The starting design was a 92-residue minibinder modelled against a DUF3313 family protein from Qipengyuania. Every structure and binding effect described here was predicted by computation, not measured.

Target sequence: MGLAQERRLAGRASTIGLLLCIAALTGCGDRFPDYNYKMTVYAGEQQFSSVRHVKVTEGVSIVSRKVEGEAVVIDRNGRTYYALLSRADNADYDAFVAGMALRDHVPRDDVQRSEVQQAIDEWYEEHSTQDSFGDAAEFLQAMVKVEGAHDLPRTLPPRRNREPMQAWPMFVTFSNPSDPRTVREVSPEVIGIDRITIEITDEDVTTGIEERLPYGGKYSAAWREWRSAMPLENFRSRLARNDFVKRPRD

Starting binder sequence: MSLIFSMGPDMEEVERLLEIAEKFQKDGATPEEMEELKEEFREFAKKNLPQEEVNVVMNRVATLTDEETLGFFAHIFKALLDGPNTVELLPR

Predicted starting complex, target first:
Amino acid sequence: MGLAQERRLAGRASTIGLLLCIAALTGCGDRFPDYNYKMTVYAGEQQFSSVRHVKVTEGVSIVSRKVEGEAVVIDRNGRTYYALLSRADNADYDAFVAGMALRDHVPRDDVQRSEVQQAIDEWYEEHSTQDSFGDAAEFLQAMVKVEGAHDLPRTLPPRRNREPMQAWPMFVTFSNPSDPRTVREVSPEVIGIDRITIEITDEDVTTGIEERLPYGGKYSAAWREWRSAMPLENFRSRLARNDFVKRPRD
Amino acid sequence: MSLIFSMGPDMEEVERLLEIAEKFQKDGATPEEMEELKEEFREFAKKNLPQEEVNVVMNRVATLTDEETLGFFAHIFKALLDGPNTVELLPR
């Protein structure tokens, strides 16, 4: 059941040898497994997907997550839309979105969540925009074994003293695909988005978006000039290559 | 808690602080050198994080041994140099 997921973590062992080696390899000092997830956006009878890799590296009292991948490219009704790696209110969205979709599908037991750990998780939920389920090593170890595609709800329940968390990505389009200054946010309703799913997968990370973006998604004088002319709080002044694409050497 | 370096830190400063942390990991550091590095980290954090996040991260540092502190700093600086990373404090 979890063999396909654990192949990404264990490497190239044979199927029989893989079963015997997985626990040893996954226990070789890495409490936070890497994973790939596929986001699929549904609009009418069409679907559009992007696979991202999340590398999780543990340090002392800290963890970092590095995402590799790209926005979902939505070619629909003669226009191209992009479901970004981020939200205006969540620059870390791509690193945590799998947890937002899969948190209710992770088995829980009392051994994995002591009363102390539960209190810590509740504190993070009250004081963070991030889903605490994506923060815990035990949650991540269980999450990467979840099978199948699961709905990403558009909003998540409100936390104490907070608005409901928006869980769908920001969507944008360019009126002129050659001119980054023409970027506009669009609502999911304008595109006709019906639902979004997340799935843990062994598929390769999606590539190719650079050919669709103005200037290959790279900063240029024109792109920088556009950003400097916008108010600092305007979402266009915050848009960058990292909202559309992240590569291993970025 | 996710530490959001939204303004983009000065990469020369990140490189310098990493070099110091790695030197101290290798060669050891006096108490005075450790205190100076912690103060430099606090000033770095004040430039790059909201004040609430500065307070949280420095309170965490106060709970660490010197060896743990150096590993904590080195991890943050390495992550920042490696490109777009989300850096996140673990629960205790």

The binder sat mainly along target residues T57 to K66. Its second strand and the following loop paired with this stretch, backbone to backbone, through hydrogen bonds from T86, E88 and L90 to target R65, V63 and S61. Its fourth helix laid F72, H75 and I76 against target I62.

The first candidate, L90D, was strongly disfavored by the calculation. The binder's leucine had nestled against target F32, S61, I62 and V63, whereas the aspartate version could not be placed reliably. A charge probably suited this largely nonpolar patch poorly.

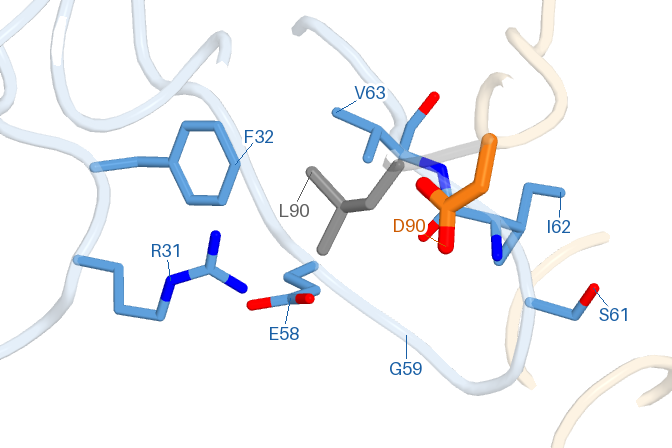
L90D near target F32, S61, I62 and V63, with the old side chain gray, the new one orange and target residues blue. Throughout, dashed lines are the polar contacts of just the one model drawn; only those that persist from model to model count as bonds in the text.

R60L, also made on the starting design, was predicted to be highly deleterious. From the binder's third helix, arginine had hydrogen-bonded to target S61, including its backbone. A leucine side chain cannot make such bonds, which may be why no dependable pose emerged.

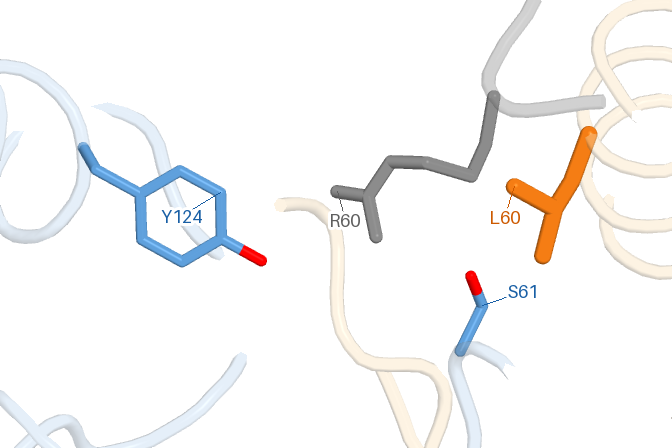
R60L with target S61 and Y124.

The calculation strongly disfavored D82M, in the binder's fourth helix. Aspartate had formed a salt bridge and a backbone hydrogen bond with target K66. With methionine the binder's placement became uncertain, plausibly because the lysine had lost its opposite charge.

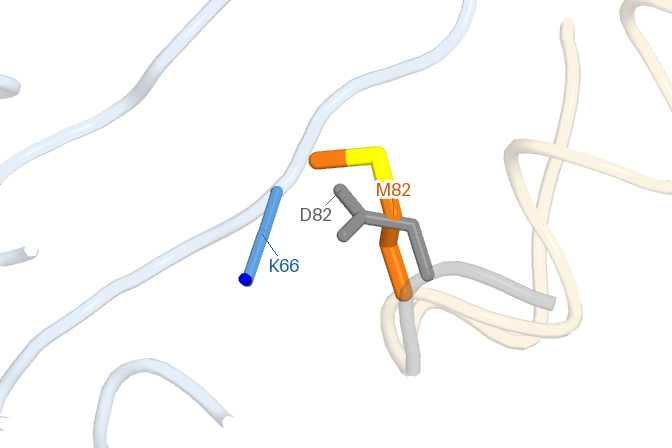
D82M beside target K66.

N85H was predicted to be neutral, so the starting design stayed. At this position in the loop before the binder's second strand, both asparagine and histidine rested against target K66. The pose shifted and binder P91 lost touch with target Y124, but the ring found no new partner.

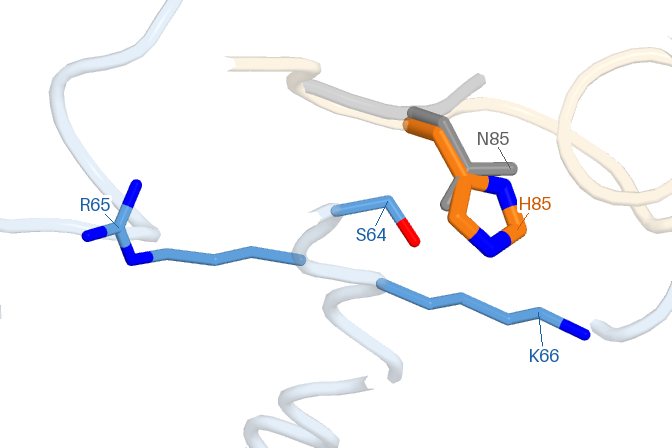
N85H with target S64, R65 and K66.

The neighboring swap P84Q was favored by the calculation. Proline had lain against target N242 and K246; glutamine instead touched K66 and hydrogen-bonded to the R65 backbone, something a proline side chain cannot do. The binder shifted, bringing its M7 onto target A91 and the backbones of its N85 and T86 into hydrogen bonds with target D92. In exchange, binder N85 left target K66, and the backbone bonds from binder D82 to K66 and from T86 to R65 disappeared. A more flexible loop may have allowed this trade, and P84Q became the best design so far.

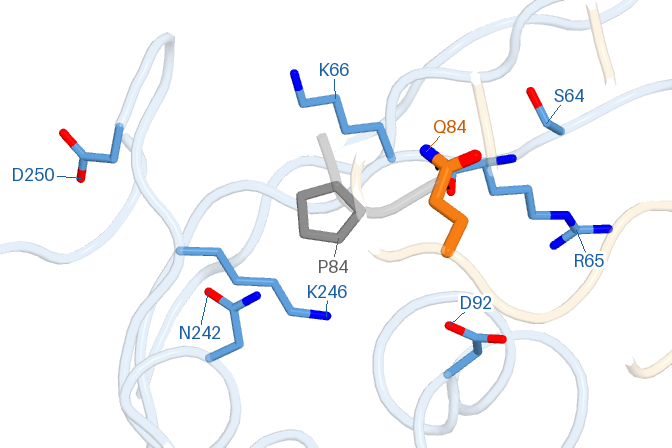
P84Q among target R65, K66, D92, N242 and K246.

On that background, F72I was predicted to be severely deleterious. The phenylalanine, in the binder's fourth helix, had covered target V60, S61 and I62, and its replacement gave no trustworthy arrangement. Isoleucine is also hydrophobic, so the ring's breadth probably mattered.

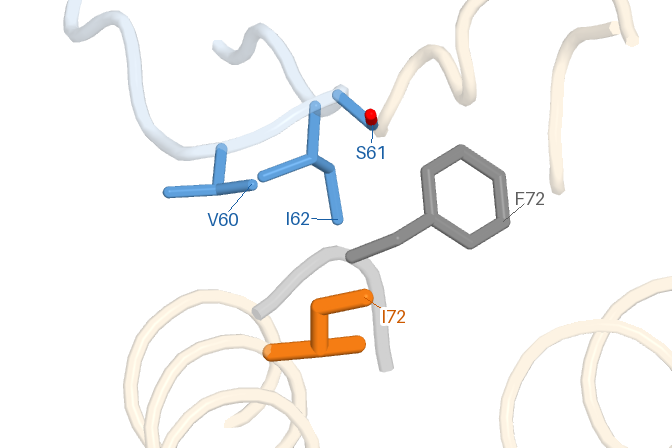
F72I against target V60, S61 and I62.

The calculation disfavored M1Q, at the start of the binder's first strand. Methionine had only grazed target S128 and Q130, and glutamine held no lasting contact. Elsewhere, binder L90 lost target F32, though the local contacts do not explain why.

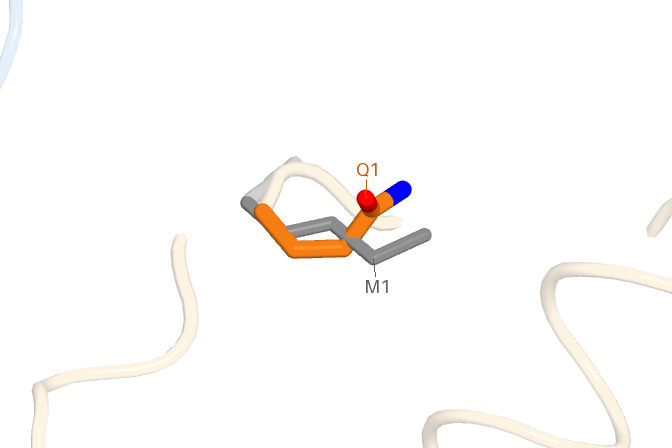
M1Q, with the old binder laid onto the new pose.

E88I, in the binder's second strand, was predicted to be deleterious. Isoleucine kept the backbone bond to target V63, leaned on that residue and removed a like-charge encounter with target D135. However, the salt bridge to target R65 and the contact with F96 were gone, and binder M7, T86 and L90 each lost packing. These losses apparently outweighed any relief from repulsion.

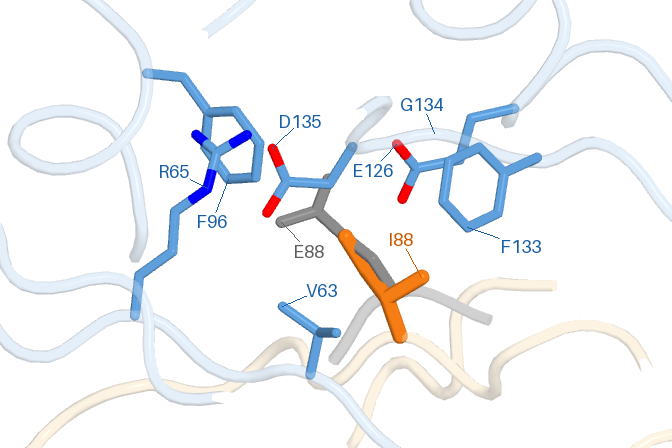
E88I with target V63, R65, F96 and D135.

N85H, now made alongside P84Q, was predicted to be beneficial and was carried forward. Histidine preserved the asparagine's backbone bond to target D92 and added packing against target A91. The same swap had been neutral earlier, which suggests that P84Q had moved the loop to where a ring could be useful.

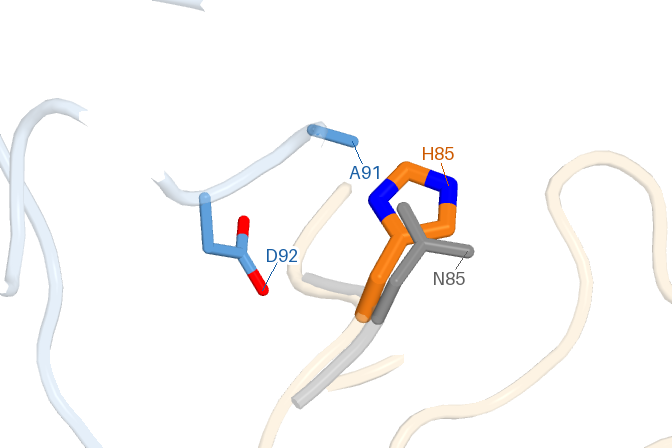
N85H with target A91 and D92.

V87Y was disfavored by the calculation. Valine, in the binder's second strand, had touched target I62; tyrosine kept that contact and reached target S64, against which binder H75 now also packed. The added contacts do not account for the result, although a compact, branched residue may simply have fitted this strand better.

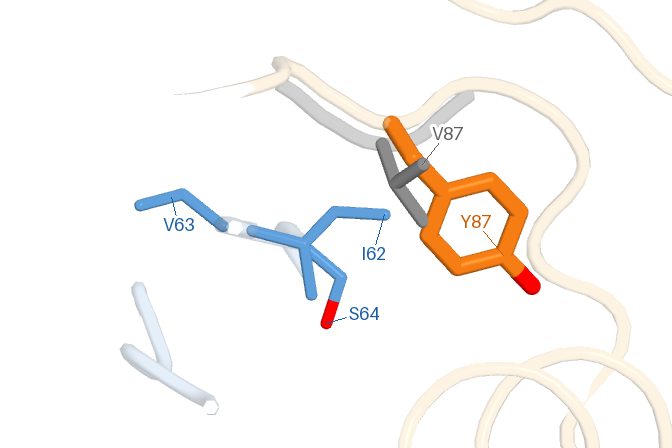
V87Y beside target I62, V63 and S64.

The calculation favored R92P, at the binder's C-terminus, and it joined the best design so far. Arginine had lacked a stable partner, whereas proline settled on target W123 and neighboring binder P91 gained W123 and Y124. Binder R60 lost its bond to the target S61 backbone, and binder L89 left target I62. A stiff pair of prolines against the aromatic rings of a target helix probably more than compensated.

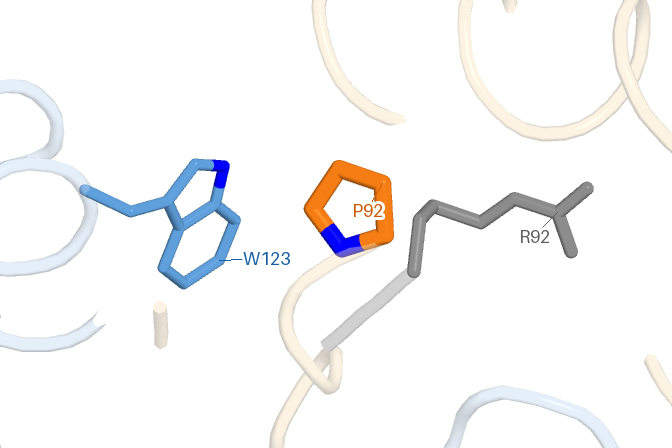
R92P next to target W123.

L90F was predicted to be strongly deleterious. Phenylalanine retained the backbone bond to target S61 and the contacts with F32 and V63, but no longer packed against S61 or I62. Binder L89 regained I62, while binder M1 and P91 lost target H127 and Y124, respectively. Taken with L90D, this suggests that the site required leucine's shape as well as its nonpolar character.

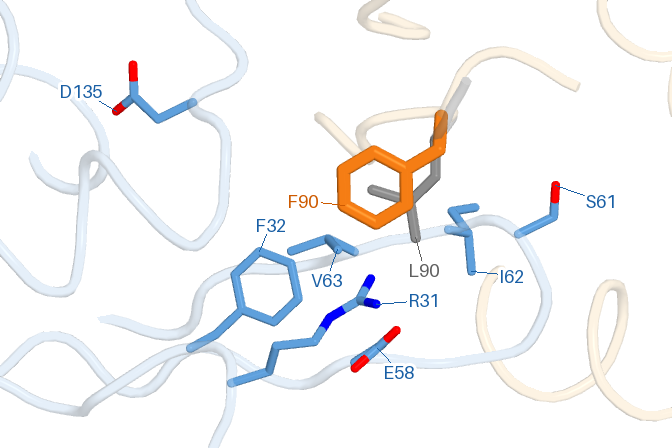
L90F among target F32, S61, I62 and V63.

G8E, in the loop after the binder's first strand, was favored by the calculation and kept. Glycine had made no persistent contact, while glutamate formed a salt bridge with R227 on a target helix. No other contacts changed, making this charge pair the likely source of the gain.

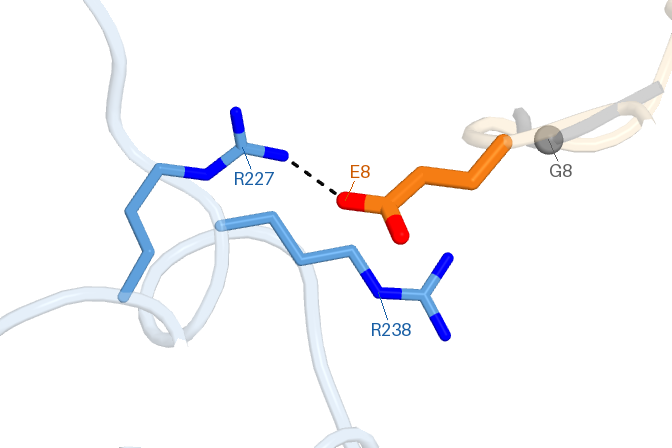
G8E with target R227 and R238.

Next door, M7I was predicted to be neutral and was not adopted. Methionine had touched target A91 and R238, and isoleucine kept only R238. This particular contact with A91 therefore seemed to contribute little.

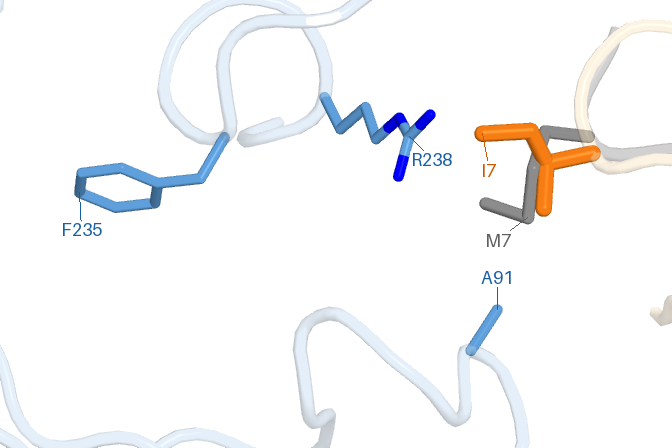
M7I near target A91, F235 and R238.

The calculation heavily disfavored E88Y. Tyrosine maintained the backbone bond to target V63 and lay against V63 and Y124, but gave up the R65 salt bridge and the F96 contact. Binder H75 gained target E58, while binder M7, L90 and P91 lost target R238, F32 and Y124, respectively. As with E88I, glutamate's charge appeared important, and the ring's bulk may have added to the cost.

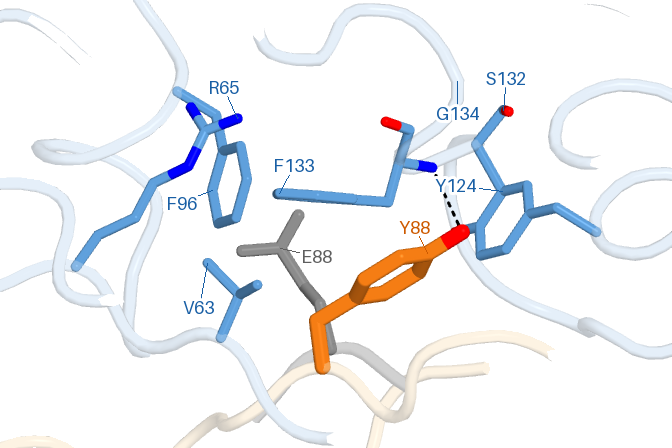
E88Y with target V63, R65, F96 and Y124.

The best design overall was G8E+P84Q+N85H+R92P, which the calculation strongly favored over the start and whose interface was confidently predicted.

Its sequence: MSLIFSMEPDMEEVERLLEIAEKFQKDGATPEEMEELKEEFREFAKKNLPQEEVNVVMNRVATLTDEETLGFFAHIFKALLDGQHTVELLPP

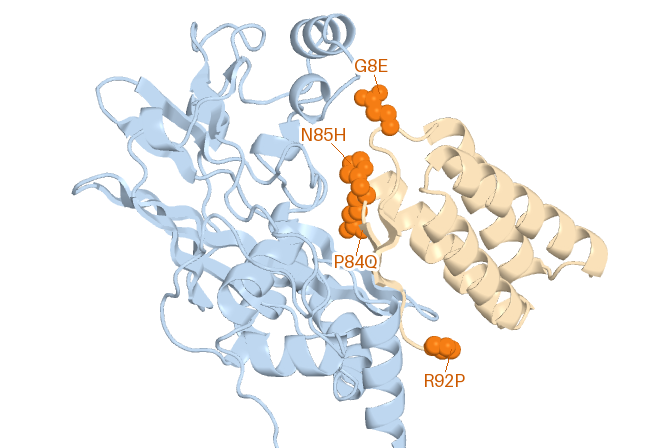
The whole final complex, with the target pale blue, the binder pale orange and the side chains of G8E+P84Q+N85H+R92P as orange spheres.

Against this target, the predictions favored a binder that paired its backbone with target S61 and V63 and surrounded target I62 with closely fitting side chains: an aromatic ring at binder position 72, a compact valine at 87 and leucine at 90. Around that core they favored specific polar partners, with binder R60 bonding to target S61 and acidic residues at binder positions 82, 88 and 8 meeting target K66, R65 and R227. At the edges they preferred methionine at binder position 1, glutamine at 84, histidine at 85 once that glutamine was present, and proline at 92 against target W123. The changes to avoid, by the same predictions, were a charge at 90, large rings at 87 or 90, loss of the ring at 72, and hydrophobic replacements for the charged residues at 60, 82 and 88.